User: The target is the proteolytic subunit of the ATP-dependent Clp protease from Hyphomicrobiales: MDELPPYVISGDRGGRVIERVNTALDVADSGRLVRIEGLCASACTVYLALTRVNRVCLGPGAVLAFHQTTDIKTGKTNPKANRIVLSLYPASVQNWIKARGGLTAKLLVMDFAEARKHVRVCP

The starting design is a 69-residue minibinder: SPEDFTPAELDEIERRTYEAVGRLHRLKAEYRRRAARSRNVAAVDAAILATIRRIGHNLRLLGFDAPRR

In silico complex, binder last:
């Protein structure tokens, strides 16, 4: 059986959520392992939710960063979008975020030591 | 895109998206239970992928990144 190369995230500051959704769907369909080896911020965190079981893992350089979704052009937040995005994460990640005030403009950062409590480490 | 729908239609798409997210979490839990018991996971894995696709399509319809017109 041919093995597909992993989908590696070495640094992703976010951007358009729909672009990350599209890529996450393609990766999930392919069965590729997502390896988070560096910063994965904002829209990048969709890879934590739109994935099959055991198809995302952390390298030791991984940093996860969460904040509210905003319209890039207007800067306005959408509370419905924020609730949907929050609901996509694994339950332990949702709880961690909620304990720290939820998704707001404040960037909530999980370094590797915290992130590995929620997502498996890459083999 | 969101401009193709009435407010009521967008509310319904949002409601269905919440339901699909809930279903995704339940399917992943079922996958883990079956895997822990060494049971076949193929059907539940296929349902997970289908649910991921549905969520993705609904997010596109809602247009989270689209500016207001």
């Amino acid at each position: 059986m041919d093995e597909l190369p992993p989908y590696v995230i070495s640094g992703d500051r976010g951007g358009r959520v729909i672009e990350r959704v599209n890529t996450a769907l393609d990766v999930a369909d392919s069965g590729r392992l997502v390896r988070i080896e560096g910063l994965c911020a904002s829209a990048c965190t969709v890879y934590l939710a739109l994935t099959r079981v055991n198809r995302v893992c952390l390298g030791p350089g991984a940093v996860l960063a969460f904040h509210q979704t905003t319209d890039i052009k207007t800067g306005k937040t959408n509370p419905k979008a924020n609730r949907i995005v929050l609901s996509l994460y694994p339950a332990s990640v949702q709880n961690w975020i909620k304990a720290r005030g939820g998704l707001t403009a404040k960037l909530l950062v999980m370094d590797f030591a915290e992130a590995r409590k929620h997502v498996r480490v890459c083999p | 895109s969101p401009e193709d729908f009435t407010p009521a239609e967008l509310d319904e798409i949002e409601r269905r998206t919440y339901e699909a997210v809930g279903r995704l979490h339940r399917l992943k839990a079922e996958y883990r239970r079956r895997a822990a018991r060494s049971r076949n996971v193929a059907a539940v894995d296929a349902a997970i992928l289908a649910t991921i696709r549905r969520i993705g399509h609904n997010l596109r319809l809602l247009g989270f990144d689209a500016p207001r017109r």

Where do they meet?

Reply: The binder's two helices lie against a greasy patch formed by target V21, L50, I84 and L88, while target D29, R52 and K80 supply salt bridges around it. All structures and binding outcomes here are computed, and none is measured.

User: What does D45->E do in the binder's second helix?

Reply: Predicted affinity is about the same. Glutamate keeps aspartate's salt bridge to target R52, so the longer acid seems to do the same job. The starting design remains the current lead.

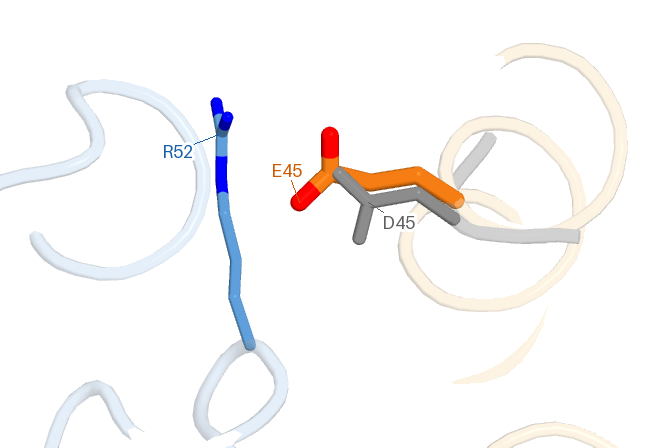
D45->E beside target R52, with the old side chain gray, the new one orange and target residues blue. Each close-up shows one of several predicted models, with close polar atoms joined by dashes; the text follows the consensus of the predictions, so the two can differ.

User: And D45->H?

Reply: Computed binding goes down sharply. Histidine rests against target R52 without a salt bridge, and binder I48 and I52 lose touch with that arginine. The ring may fit poorly here and disturb its neighbours.

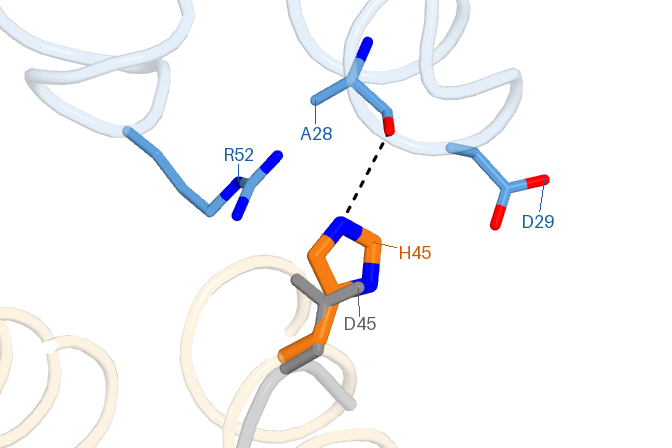
D45->H with target A28, D29 and R52.

User: What about H25->F, in the first helix?

Reply: Predicted affinity hardly moves. Histidine's hydrogen bond to the backbone of target S87 gives way to a nonpolar contact with target L88, apparently an even trade.

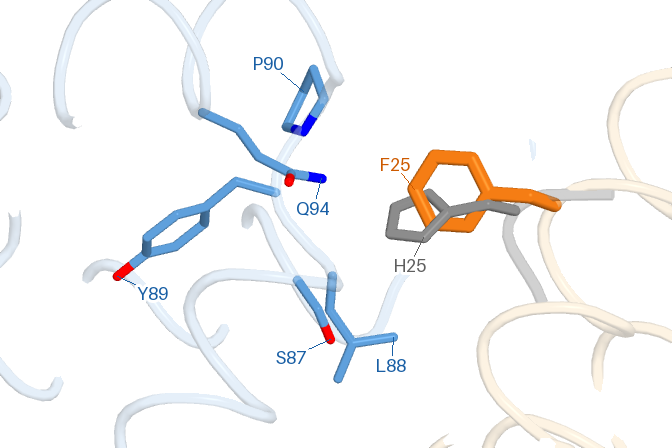
H25->F near target S87, L88 and Y89.

User: How does G56->W fare in the second helix?

Reply: Predicted affinity is much lower. Glycine only grazes target V21 and L25, whereas tryptophan presses against target V17, V21, L50 and L88. However, binder I52 loses target T51 and R52, and binder I55 loses target L50. The bulk probably keeps the helix from seating well.

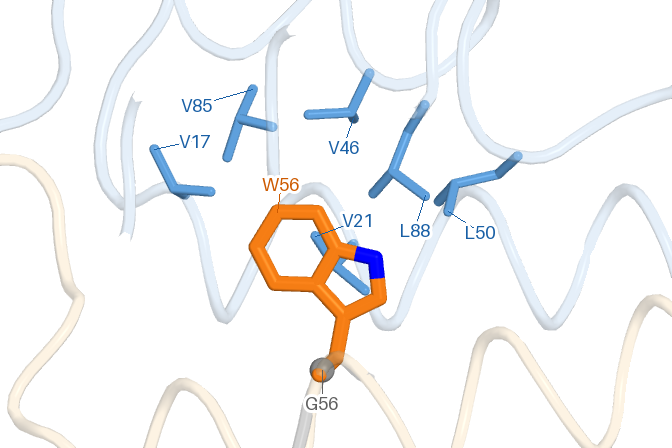
G56->W among target V17, V21, L50 and L88.

User: And G56->F?

Reply: Computed binding again drops steeply, although phenylalanine reaches target I18, V21 and L88. Both aromatics add contacts and fare badly, which suggests there is little room here. The current lead keeps its glycine.

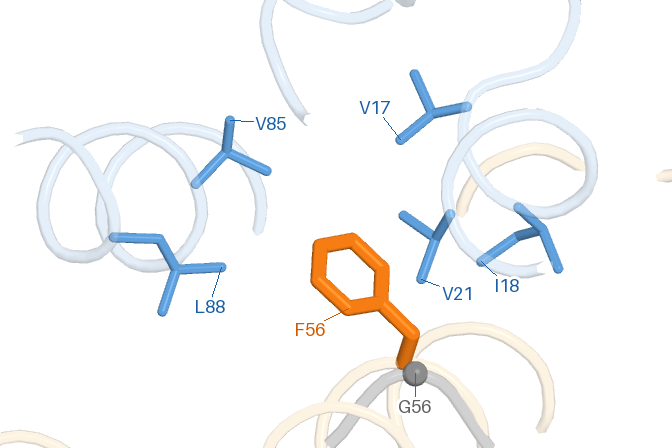
G56->F among target I18, V21 and L88.

User: What happens with R69->I, at the binder's C-terminus?

Reply: Predicted affinity is higher. Arginine has no stable partner, but isoleucine nestles against target R13, L39, A41 and L107, and its backbone hydrogen-bonds to R13. A branched, nonpolar side chain seems to anchor a loose tail. This design becomes the current lead.

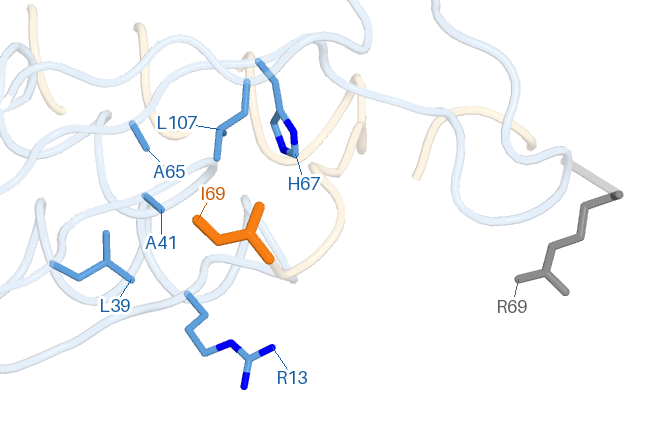
R69->I with target R13, L39, A41 and L107.

User: On that lead, what does L49->M do?

Reply: Computed binding holds level. Methionine, in the second helix, keeps leucine's contacts with target A28 and D29 and adds target R52, while binder I48 and I52 let go of R52. Either nonpolar side chain appears to serve.

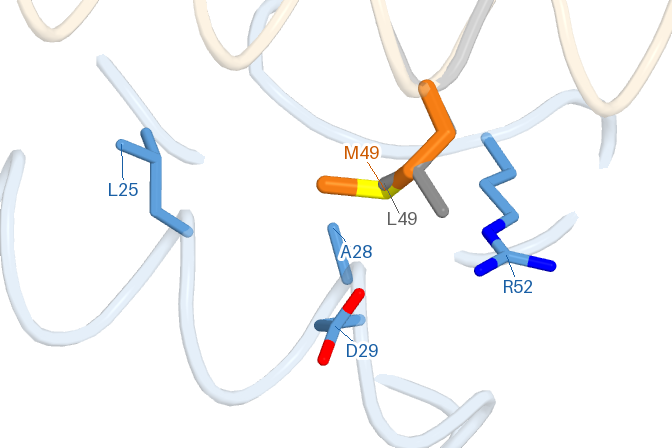
L49->M beside target A28, D29 and R52.

User: What about D11->N, in the first helix?

Reply: There is no real change in predicted affinity. The salt bridge to target K80 becomes a hydrogen bond, so a neutral polar partner seems sufficient.

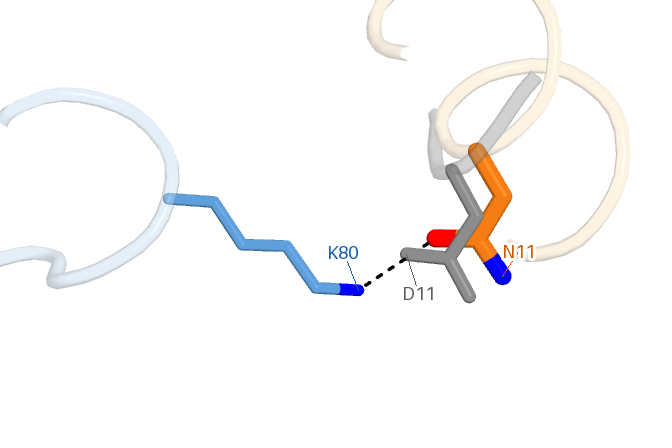
D11->N facing target K80.

User: And L62->I, late in the second helix?

Reply: Predicted affinity stays put. Both isomers merely brush target I84, so their difference in shape probably matters little.

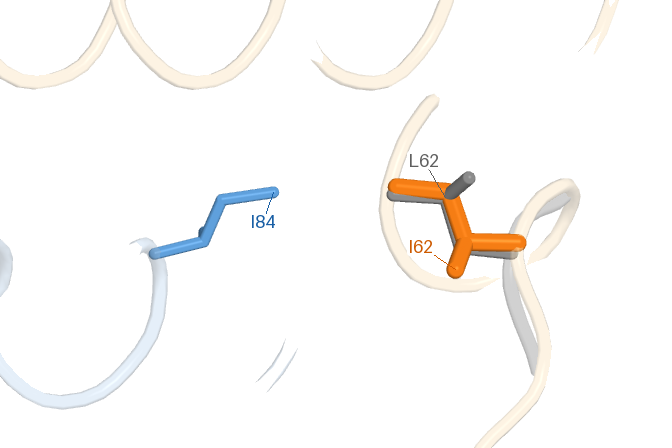
L62->I near target I84.

User: What does F64->Y do in the tail?

Reply: Computed binding is essentially unchanged. Phenylalanine touches target T69, A81 and V85, while tyrosine keeps A81 and exchanges the others for target I84. The added hydroxyl brings no evident benefit.

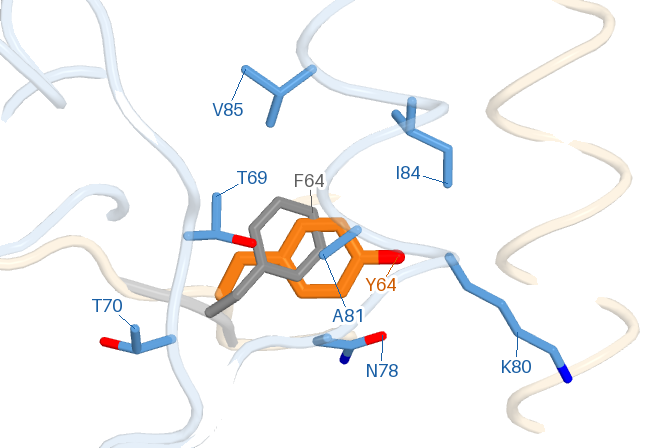
F64->Y among target T69, A81, I84 and V85.

User: What if the mutation is D45->G?

Reply: Predicted affinity is about the same. The salt bridge disappears, and binder I48 and I52 also part from target R52, while binder R68 gains a hydrogen bond to the backbone of target G14. The bridge looks dispensable in this lead. Histidine loses the same R52 contacts in the earlier round, so those losses alone are unlikely to explain its penalty.

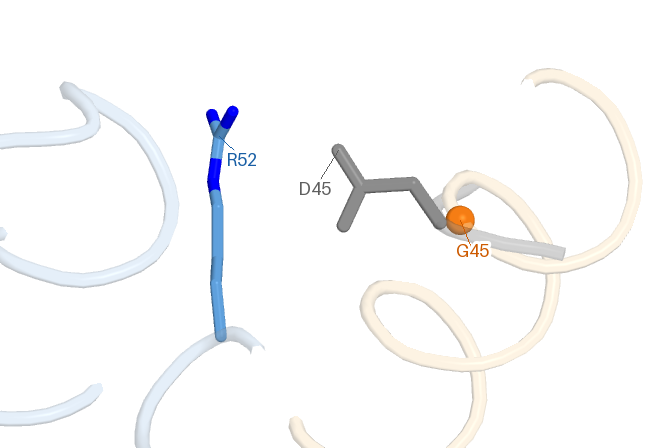
D45->G beside target R52.

User: How about Y31->I, in the first helix?

Reply: Computed binding goes down. Isoleucine still touches target V53, as tyrosine does, but binder I48 and I52 lose target R52. Those losses also occur in rounds with no penalty, so the contacts leave the cause unclear. The broad ring may simply cover V53 better.

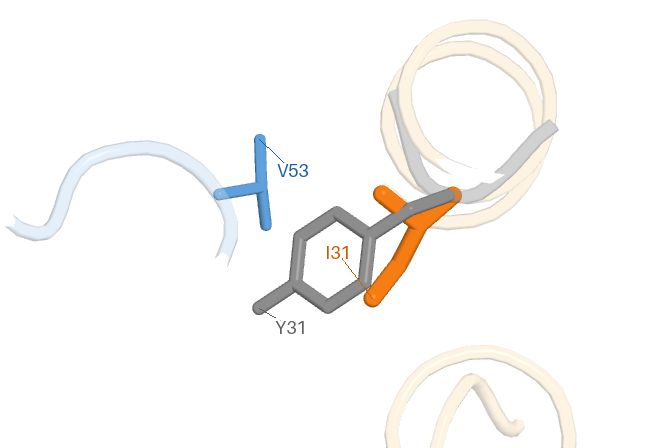
Y31->I against target V53.

User: And I48->V, in the second helix?

Reply: Predicted affinity is far lower. Valine keeps isoleucine's contact with target R52 and adds target V53, but the binder shifts. Binder D11 loses its salt bridge to target K80, and binder E14 and V21 lose target I84 and L88, respectively. Despite new contacts elsewhere, removing one carbon seems to unsettle how the helices sit.

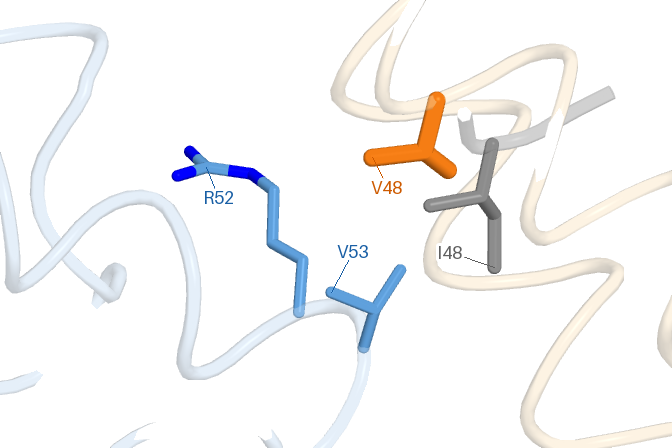
I48->V with target R52 and V53.

User: What does P67->E do in the tail?

Reply: Computed binding neither rises nor falls appreciably. Glutamate preserves proline's backbone hydrogen bonds to target S42 and H67 and its contact with target T70, though it no longer leans on H67. Proline's ring appears unnecessary, and the new charge finds no salt bridge.

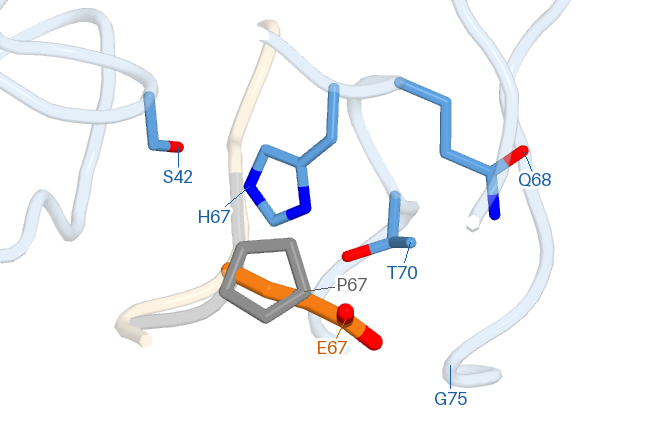
P67->E near target S42, H67 and T70.

User: And P67->L?

Reply: Computed binding goes up. The binder repositions, and leucine exchanges proline's contacts for target T69, D71 and N78, plus a backbone hydrogen bond with target V17. Binder F64 gains target I18 and binder I52 gains target L25, while binder E14 and T17 lose target I84. Unlike proline, leucine has a backbone NH to donate, but so does glutamate, so its nonpolar side chain probably helps the tail settle differently. This is now the current lead.

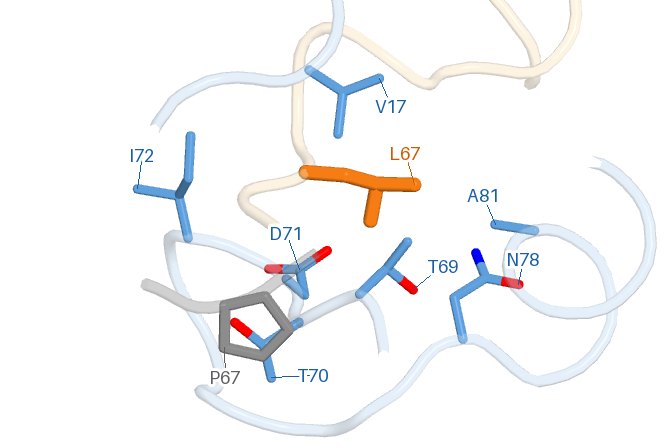
P67->L with target V17, T69, D71 and N78.

User: What does D45->E do on this lead?

Reply: Predicted affinity is again about level. Glutamate keeps the salt bridge and also lies along target R52, with no clear gain, so aspartate stays.

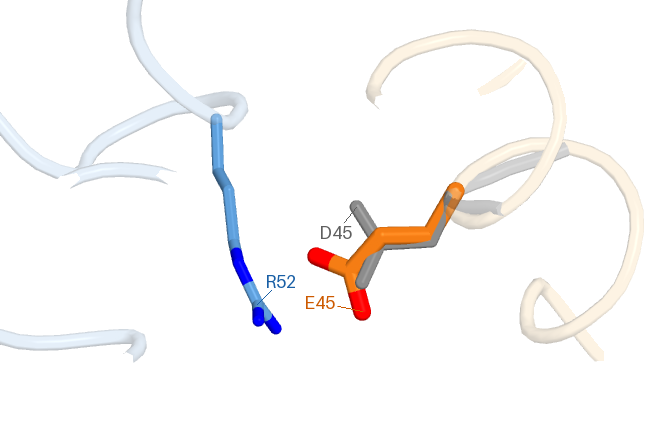
D45->E next to target R52.

User: Which design comes out best overall?

Reply: The one carrying R69->I and P67->L. Its predicted affinity is much higher than the starting design's, and its interface is modelled with confidence.

Its sequence is: SPEDFTPAELDEIERRTYEAVGRLHRLKAEYRRRAARSRNVAAVDAAILATIRRIGHNLRLLGFDALRI

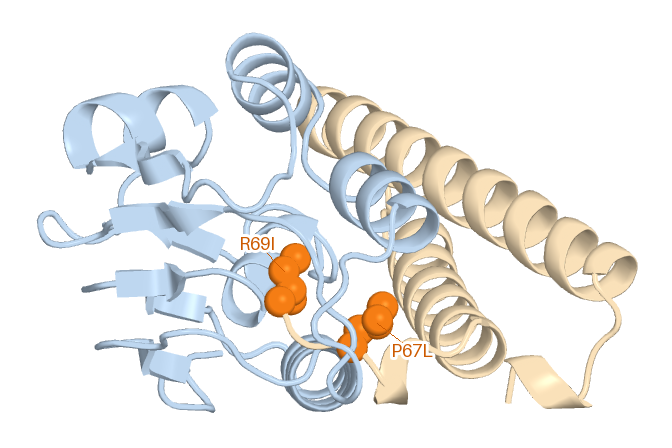
The final complex, with the target pale blue, the binder pale orange and the changed side chains as orange spheres.

User: What does this target want from a binder?

Reply: The predictions favor nonpolar side chains at binder positions 67 and 69, in a tail held by backbone hydrogen bonds. In the final pose, binder I69 has moved to lie against target V17, S42, A43 and H67 through T69. Binder A66 and R68 pair with the backbones of target I72 and T70, and L67 pairs with that of target V17.

On the helices, binder Y18, V21 and I55 cover the patch around target I84 and L88, and binder I52 meets target L25 and L50. These positions are not varied, so their value is inferred from contacts. The predictions favor keeping tyrosine at binder position 31, isoleucine at 48 and glycine at 56.

Salt bridges to target D29, R52 and K80 rim the site, but binder D11 and D45 can each lose their charge at little predicted cost. Binder positions 25, 49, 62 and 64 also tolerate the swaps tried. The changes to avoid are aromatics at 56, histidine at 45, isoleucine at 31 and valine at 48.